Target, DNA transformation protein from *Vibrio* (possibly one domain of it): MFGGFGLFKDKIMFALVHKEHIYFRFDDASQHTFEPEALIRFTYKKSGSITNTQYFTHESFKSNTALVLEHAQNALIRAEQRKQSSRVSFNEQRIKDLPNMTYNMEIMLKKSGVDSVTALKRLGALQSFVRLKKQFPEIGDKAVLSIQGAISGRHSAVLAKSERSKLLRLVKAI
Starting binder, a 65-residue miniprotein: NLIEELKELLKEAAESGNEAMLILVNIQYVLAKMKEEKKKKKRKRRRIYFYSPKFGLEVEFMEFN

A model of the two together, with the target as the first chain:
């Protein structure tokens, strides 16, 4: 079991430090600015499967401080663009594209009657979780935090302690 | 030591309003802290928080299974 440090701007994660490497979040277009073998993807094992992330490091990051700063600033610009794009394209945005969300979580929410980002935001985290739990009783209570983060455009790890405690208390009362 | 020096630089960068410097020093601090935690094999887990309200920058420890 290994950990890392997330670096966040306005609750949006843009970088990760893991095993002494700095990784930045890229989109498909920004990945094309490098030779493919020069970028090293962060991956980890989740429930027996390899999870591919959009965080990448570069061999030159260890020795080139100016390059690191350049990529950190570019990752911040991309994070802001993702936040703005989400707001502009609200009705067309997929649940899987929200923070903390996956394709599997999107499918589970759809099967639970929460079939759009609009529905997710209208219901809020608690009511969405209630529907999710009813259909998938084995889901853990922490999923409510993932949904709250998704709705507010934040990684669940950066929710305020009081907000986390309130949500978990409400979920346990169900 | 290096961790304490970086903490002082973080304070200075946050106070100066130089966002680029704050980002760079934050990255260096996290890299150094990760290396320190690796060396202290019996050190209890601690969340490392840095927060600059002016720039909205934060650092938090995350676990991967």
């Amino acid at each position: 079991m290994f950990g890392g440090f997330g670096l966040f701007k306005d609750k949006i994660m843009f970088a990760l430090v893991h095993k002494e490497h700095i990784y930045f979040r890229f989109d498909d277009a920004s990945q094309h600015t490098f030779e493919p073998e020069a970028l090293i993807r962060f991956t980890y094992k989740k429930s027996g499967s390899i999870t591919n992330t959009q965080y990448f490091t570069h061999e030159s990051f260890k020795s080139n401080t100016a390059l690191v700063l350049e990529h950190a600033q570019n990752a911040l610009i991309r994070a802001e663009q993702r936040k703005q794009s989400s707001r502009v394209s609200f009705n067309e945005q997929r649940i899987k594209d929200l923070p903390n969300m996956t394709y599997n979580m999107e499918i589970m929410l759809k099967k639970s009657g929460v079939d759009s980002v609009t529905a997710l935001k209208r219901l809020g985290a608690l009511q969405s979780f209630v529907r999710l739990k009813k259909q998938f009783p084995e889901i853990g209570d922490k999923a409510v935090l993932s949904i709250q983060g998704a709705i507010s455009g934040r990684h669940s790890a950066v929710l305020a302690k009081s907000e986390r405690s309130k949500l978990l208390r409400l979920v346990k009362a169900i | 030591n290096l961790i304490e020096e970086l903490k002082e630089l973080l304070k200075e960068a946050a106070e100066s309003g130089n966002e680029a410097m704050l980002i760079l020093v934050n990255i260096q601090y996290v890299l150094a802290k990760m290396k320190e935690e690796k060396k202290k094999k019996k050190r209890k887990r601690r969340r490392i928080y840095f927060y600059s309200p002016k720039f909205g920058l934060e650092v938090e420890f995350m676990e991967f299974n």

The site on the target is an edge strand with a greasy neighborhood. Target residues Gly4, Gly6, Phe8 and Asp10 offer backbone to a partner strand. Around them lie hydrophobic side chains: Phe5, Leu7, Val17, and Leu69 and Leu76 on a helix. Charged residues, among them Lys9, Lys11, Lys19 and Glu20, sit at the margins.

The starting binder meets this surface with two elements. Its second helix, roughly residues 19 to 38, lays Ile23, Leu24, Ile27, Val30, Leu31 and Met34 over the hydrophobic patches, while Glu19 forms a salt bridge with target Lys9. Its last strand, residues 56 to 62, pairs backbone to backbone with the target's edge strand. Just beyond, Phe64 sits among target Gly3, Leu16, His18, Phe42 and Tyr44.

Every structure and every verdict on binding here is computed; none is a laboratory measurement. Each trial changes the best design so far, called the reference.

## Trial 1: Arg47Phe/Leu57Phe/Met62Lys

Arg47, in a loop, has no steady contact with the target. Leu57, on the last strand, rests on target Lys9. Met62, on the same strand, pairs through its backbone with target Gly4 and lays its side chain against Gly6 and Met13.

The triple swap is predicted to be neutral, so the reference stays as it is. Phe57 reaches target Phe14 and Leu76 as well as Lys9, but Lys62 keeps only the backbone pairing, and the Glu19 salt bridge disappears. The added aromatic contact may be offset by these losses.

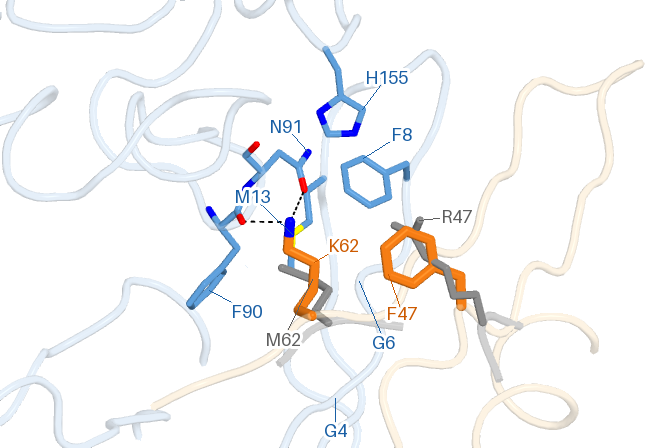
Arg47Phe and Met62Lys, with the old side chains gray, the new ones orange and target residues, including Gly4, Gly6, Phe8 and Met13, blue. The close-ups each come from a single predicted structure, whose polar contacts are dashed; some don't hold up in repeat predictions, and the text doesn't count them.

## Trial 2: Tyr49Leu/Phe61Tyr

Tyr49, on the binder's first strand, makes no steady contact. Phe61, on the last strand, lies against target Gly3 and Phe5.

Computed binding goes up by a large margin, and the double swap becomes the reference. Leu49 now meets target Phe5. Tyr61 keeps its neighbors, adds Gly4, and its side chain hydrogen-bonds to the backbone of Gly3. Glu58 loses its packing against Lys11. A likely reason is that Leu49 adds hydrophobic contact while Tyr61 stays aromatic and gains a polar group, though the two effects are not separated.

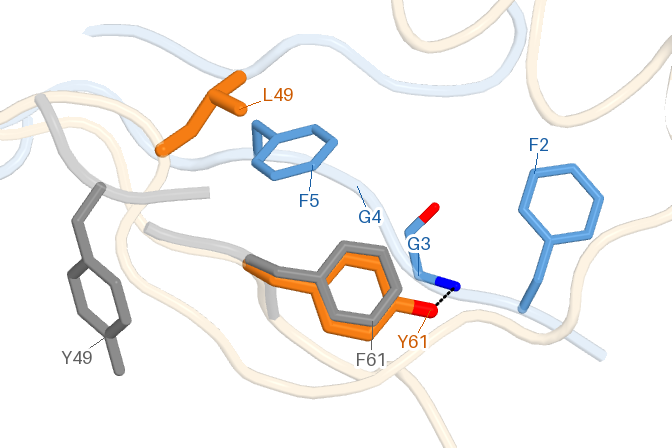
Phe61Tyr and Tyr49Leu beside target Phe2, Gly3, Gly4 and Phe5.

## Trial 3: Leu31Phe/Glu58Ser/Met62Val

Leu31, on the helix, touches target Val17, Glu20 and His21. Glu58 pairs through its backbone with Phe8. Met62 pairs with Gly4 and covers Gly6 and Met13.

The modelled interface improves clearly, and all three swaps are carried forward. Phe31 touches the same three residues as Leu31 did. Ser58 and Val62 keep their backbone bonds, with Val62 now against target Phe8. Nearby, Val59 gains Leu7, while Ile27 loses Val68 and Lys35 loses Glu20. These modest exchanges do not explain the gain.

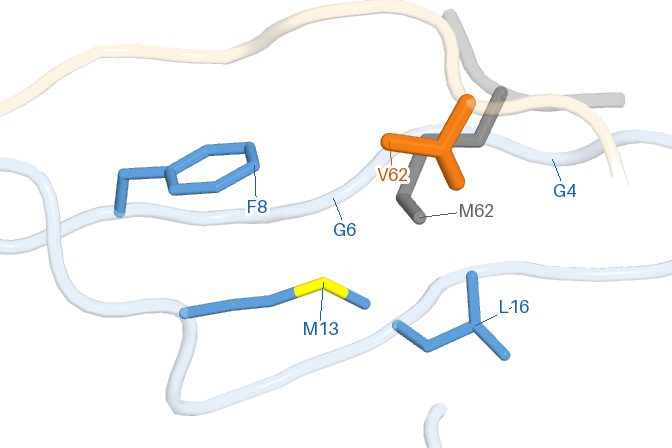
Met62Val near target Gly4, Gly6, Phe8, Met13 and Leu16.

## Trial 4: Phe31Val/Glu37Asp/Glu60Lys

Phe31 covers target Val17, Glu20 and His21. Glu37, near the helix end, has no steady contact. Glu60, on the last strand, pairs through its backbone with Gly6 and packs against Phe8.

By the score, this variant is neither superior nor inferior; the reference is unchanged. Val31 retains only Glu20, which Lys35 also contacts again. Asp37 remains free of the target, and Lys60 keeps both of Glu60's interactions. Backbone pairing does not depend on side-chain charge, which may be why the reversal at position 60 is tolerated in this combination.

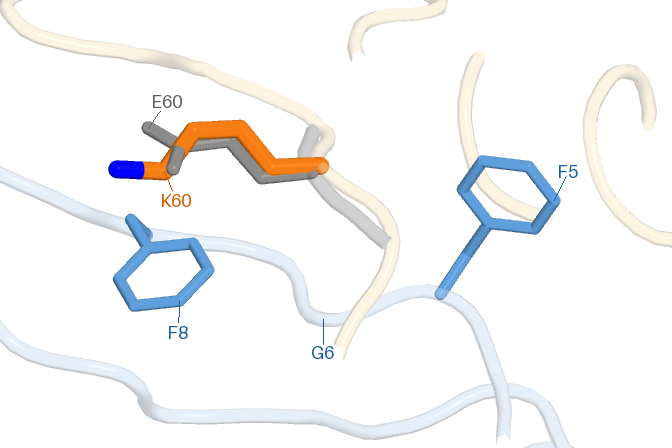
Glu60Lys beside target Phe5, Gly6 and Phe8.

## Trial 5: Arg47Asp/Leu57Ile/Glu60Gln

Arg47 now grazes target Phe5. Leu57 lies on Phe14, and Glu60 holds its backbone bond to Gly6 and its contact with Phe8.

The result is a predicted loss of moderate size, and the reference stands. Asp47 has no steady contact, and Ile57 only brushes Phe8, Lys9 and Leu76. Gln60 preserves what Glu60 had. The weaker hydrophobic contact at position 57 may contribute, but the trial cannot separate it from the change at position 47.

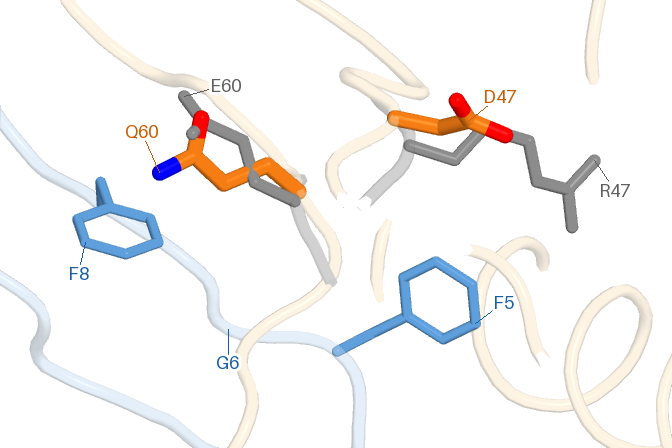
Glu60Gln and Arg47Asp near target Phe5, Gly6 and Phe8.

## Trial 6: Phe55Trp/Val59Asp/Val62Met

Phe55, in the loop before the last strand, uses its backbone to hydrogen-bond with target Lys9. Val59 packs against Phe5 and Leu7. Val62 pairs with Gly4 and touches Phe8.

This combination is predicted to be strongly deleterious, and none of it is kept. The model gives no reliable placement for the variant, so there are no new contacts to interpret. Asp59 would put a negative charge where Val59 met hydrophobic side chains, a plausible cause that the other two swaps leave unproven.

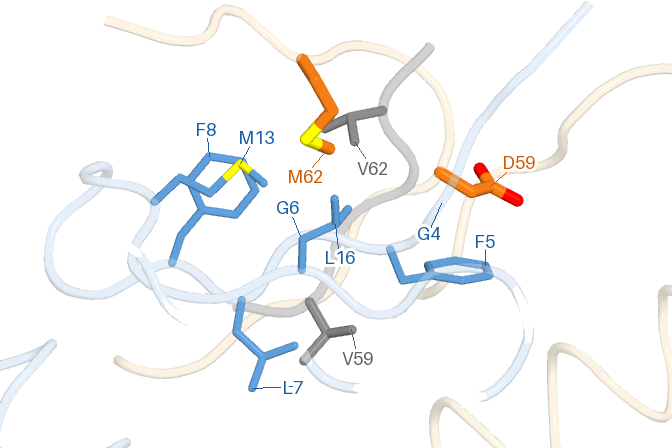
Val62Met and Val59Asp, with the variant laid onto the earlier design's pose, near target Phe5, Leu7, Phe8 and Met13.

## Trial 7: Ile23His/Asn65Leu

Ile23, on the helix, lightly meets target Ala72 and Leu76. Asn65, the last residue, grazes Tyr44 and Lys46.

Computed binding goes down sharply, so the reference keeps Ile23 and Asn65. His23 still packs on Leu76, and Leu65 moves to target Met1. Lys38 gains a salt bridge with Glu20, while Leu57 trades Phe14 for Lys9. The more polar His23 may suit the hydrophobic patch less well, but the contacts alone do not account for so large a drop.

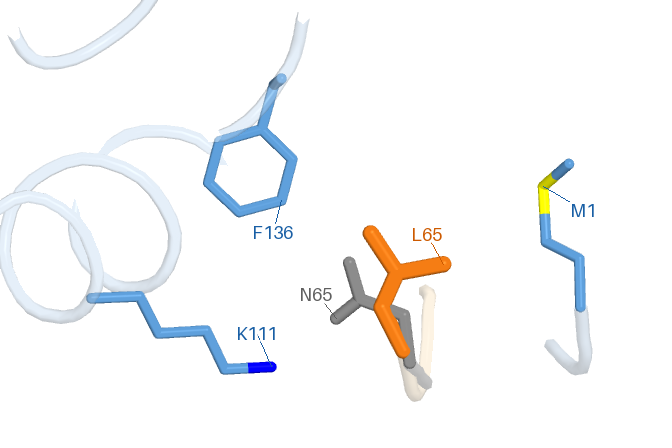
Asn65Leu, with the old binder laid onto the new pose, near target Met1, Lys111 and Phe136.

## Trial 8: Glu8Arg/Lys35Arg/Glu63Asp

Neither Glu8, on the first helix, nor Lys35, on the second, has a steady contact. Glu63, in the final loop, skims target Met1, Phe2 and Gly3.

The modelled interface neither improves nor deteriorates appreciably, and the swaps are dropped. Arg35 forms a salt bridge with target Glu20 and packs on it. Arg8 remains unengaged, and Asp63 still brushes Phe2 and Gly3. The new charge pair may add little because such groups are also well satisfied by water.

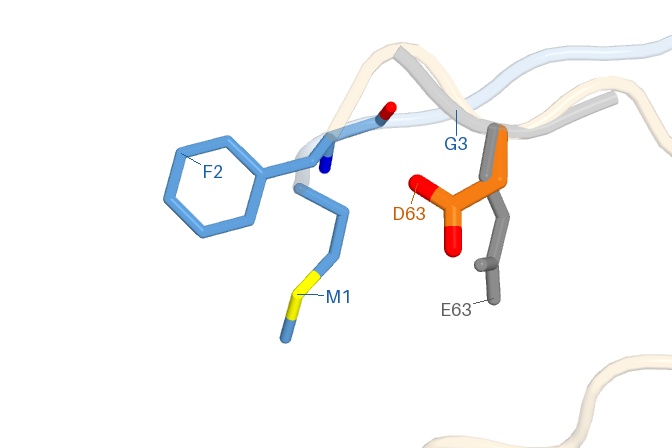
Glu63Asp beside target Met1, Phe2 and Gly3.

## Trial 9: Leu49Tyr/Phe55Glu/Tyr61Gln/Phe64Ile

Leu49 packs on target Phe5, and Phe55 supplies its backbone bond to Lys9. Tyr61 lies along Gly3, Gly4 and Phe5. Phe64 pairs through its backbone with Phe2 and fills a space lined by Phe2, Gly3, Leu16, Phe42 and Tyr44.

The quadruple swap is far inferior by the score and is not adopted. Tyr49 loses steady contact, and Gln61 only skims Gly4 and Phe5. Glu55 keeps the backbone bond. Ile64 retains most of its neighbors but loses Phe2 and the backbone pairing. Gains by Ile23, Leu57 and Val62 do not compensate. Losing aromatic side chains at positions 61 and 64 is a likely factor, with the shares unknown.

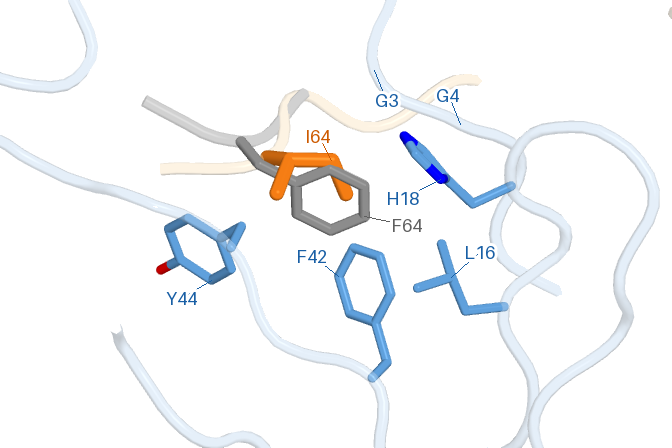
Phe64Ile, with the old binder laid onto the new pose, near target Gly3, Leu16, His18, Phe42 and Tyr44.

## Trial 10: Val30Leu/Ser58Tyr/Phe64Leu

Val30, on the helix, packs on target Phe5 and Val17. Ser58 pairs through its backbone with Phe8. Phe64 again occupies the space among Phe2, Gly3, Leu16, Phe42 and Tyr44.

A large predicted loss follows, and the reference is retained. Leu30 adds Leu7, and Tyr58 adds side-chain contact with Phe8. Leu64 keeps its backbone bond, yet packs only on Phe2 and Tyr44. The smaller, non-aromatic Leu64 probably fills the space less completely, though the other swaps may also matter.

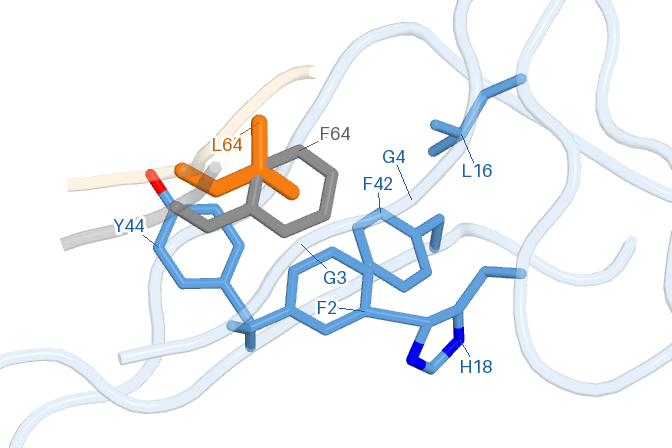
Phe64Leu among target Phe2, Gly3, Leu16, His18, Phe42 and Tyr44.

## Trial 11: Leu24Arg/Val30Ala/Lys33Leu/Lys41Gly

Leu24 packs on target Thr65, Val68 and Leu69, and Val30 on Phe5 and Val17. Lys33, on the helix, and Lys41, in the following loop, have no steady contact.

The set is predicted to be beneficial by a clear margin, and all four swaps enter the reference. Arg24 merely grazes Leu69, and Ala30 keeps Val17 alone. Leu33, however, now packs on Phe5, Ile23 gains Leu69, and Met34 gains His18 and Lys19. Gly41 stays clear of the target. Replacing charged Lys33 with a hydrophobic residue near Phe5 may help, but the trial does not isolate it.

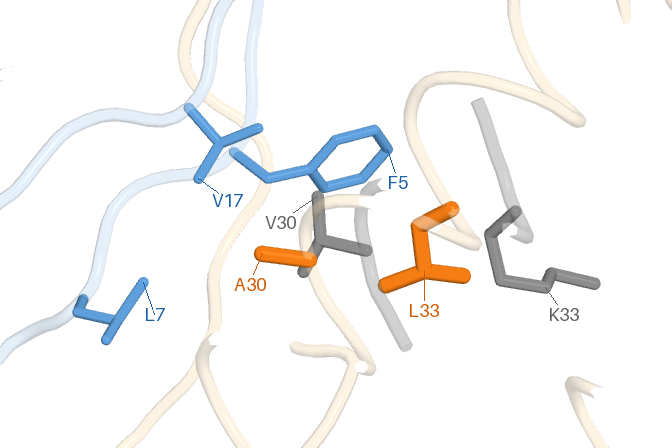
Val30Ala and Lys33Leu near target Phe5, Leu7 and Val17.

## Trial 12: Ile23Leu/Arg24Leu/Glu37Met/Tyr61Phe

Ile23 packs on target Leu69 and Leu76, while Arg24 skims Leu69. Glu37 rests on Phe5. Tyr61 contacts Gly3 and Phe5, and its side chain hydrogen-bonds to the backbone of Gly3.

Computed binding holds level, leaving the reference in place. Leu23 reaches Phe14, Leu69, Ala72 and Gln73; Leu24 packs on Leu69; Met37 stays on Phe5. Phe61 loses the hydrogen bond but touches Gly4 too. Extra hydrophobic contact may be balancing that lost polar interaction.

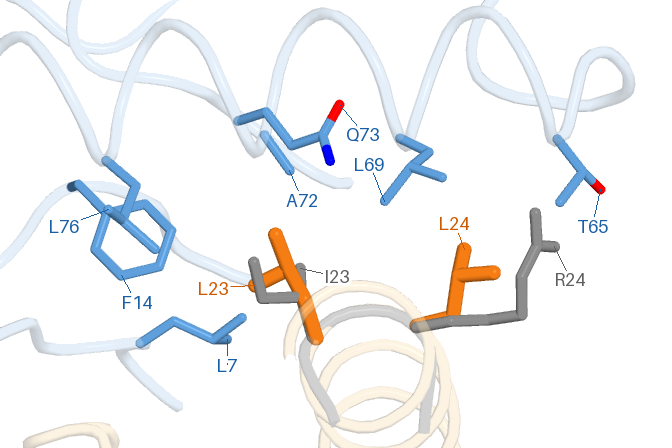
Ile23Leu and Arg24Leu near target Phe14, Thr65, Leu69, Ala72, Gln73 and Leu76.

## Trial 13: Ala20Pro/Leu33Phe/Ser58Thr

Ala20, early in the second helix, brushes target Leu69 and Gln73. Leu33 packs on Phe5, and Ser58 pairs through its backbone with Phe8.

The modelled interface deteriorates severely, so these swaps are discarded. Yet all three new residues keep their predecessors' contacts. Val59 gains Leu7 and Tyr61 gains Gly4, while Phe64 loses His18. The contacts do not explain the fall; proline's generally poor fit within helices is one possibility.

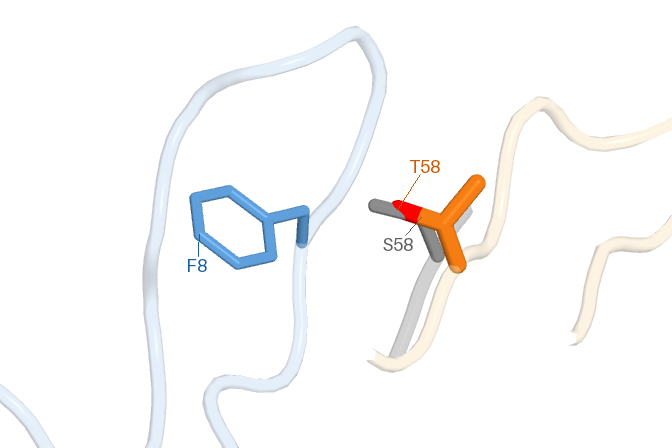
Ser58Thr beside target Phe8.

## Trial 14: Glu37Ala/Lys38Glu/Lys44Pro

Glu37 packs on target Phe5, and Lys38 forms a salt bridge with Glu20. Lys44, in the loop after the helix, has no steady contact.

This trio brings a clear predicted gain and becomes the reference. Ala37 stays on Phe5, where Pro44 joins it. Glu38 gives up the salt bridge and packs on Lys19 instead. Nonpolar residues suit Phe5, and a negative charge suits nearby Lys19; either could contribute.

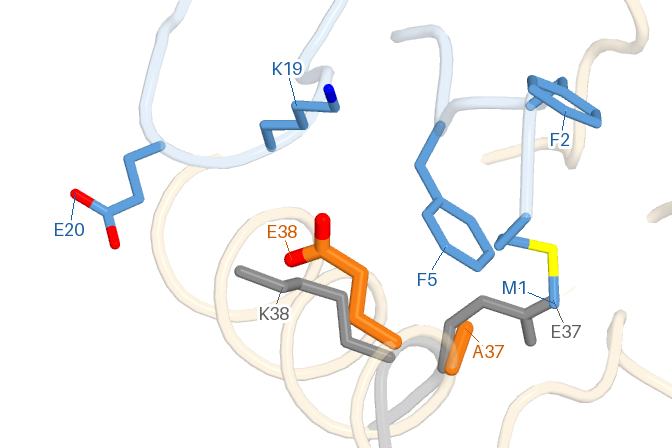
Glu37Ala and Lys38Glu near target Phe5, Lys19 and Glu20.

## Trial 15: Arg24Leu/Ala30Pro/Glu60Asp/Phe64Ser

Arg24 grazes target Leu69, and Ala30 packs on Val17. Glu60 pairs with Gly6 and covers Phe8. Phe64 packs on Gly3, Leu16, Phe42 and Tyr44.

The change is predicted to be heavily deleterious, and the reference does not move. The binder's pose shifts. Leu24 and Pro30 gain contacts, but Asp60 loses Phe8, Met34 loses Val17 and His18, and Ala37 loses Phe5. Ser64 hydrogen-bonds with Phe2 but no longer packs on Gly3, Leu16 or Phe42. A small polar side chain probably cannot replace Phe64's bulk, although Pro30 may also be harmful.

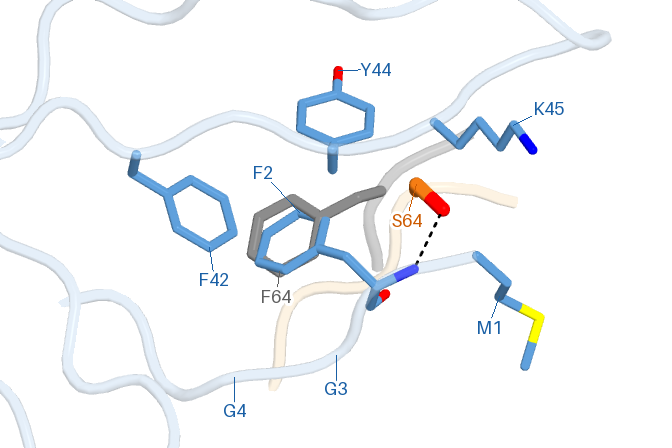
Phe64Ser near target Phe2, Gly3, Phe42 and Tyr44.

## Trial 16: Ala20Gly/Phe31Met/Tyr61Gln

Ala20 skims target Leu69 and Gln73. Phe31 covers Val17, Glu20, His21 and Ile22, while Tyr61 packs on Gly3 and Phe5.

The outcome is a predicted loss, plain but not extreme, and the reference remains. Gly20 behaves as Ala20 did, Met31 keeps only Val17, and Gln61 touches Phe2 and Phe5. Ala37 and Val59 both lose Phe5, despite new contacts elsewhere. Loss of aromatic surface at positions 31 and 61 may be responsible, in unknown proportion.

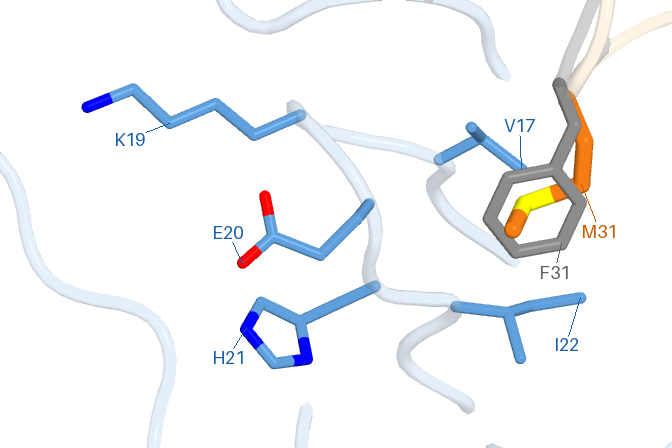
Phe31Met near target Val17, Lys19, Glu20, His21 and Ile22.

## The final design

The best design overall is the reference set in Trial 14, predicted to be far superior to the starting binder: NLIEELKELLKEAAESGNEAMLIRVNIQYAFALMKEAEKKGKRPRRRILFYSPKFGLSVEYVEFN

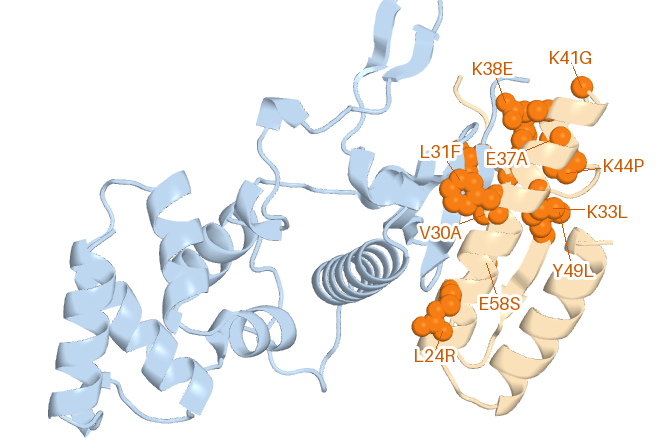
The whole final complex, with the target pale blue, the binder pale orange and the side chains that differ from the start shown as orange spheres.

## What this target wants from a binder

The predictions favor a strand that pairs with the target's edge at Gly4, Gly6, Phe8 and Asp10, backed by a helix over its hydrophobic patches. Phe64 looks valuable: Ile, Leu and Ser there all appear in heavily losing sets, though never alone. Position 61 appears to want an aromatic residue. Gln falls in two losing sets, while the choice between Tyr and Phe remains open.

Around target Phe5, the favored residues are nonpolar: Leu33, Ala37, Pro44, Leu49 and Val59. Avoiding a charge at position 59 is sensible, though Asp was tried only in company. On the helix, Ile23 and Phe31 suit the hydrophobic surface; Leu23 and Val31 occur in neutral sets, and His23 and Met31 in losing ones. Proline at positions 20 or 30 is best avoided, with the same caution.

Charge fits better at the margins, as with Glu19 by target Lys9 and Glu38 by Lys19. An added salt bridge at position 35 brings no predicted gain. Counting contacts is not enough, since some sets keep nearly all of theirs and still score much worse.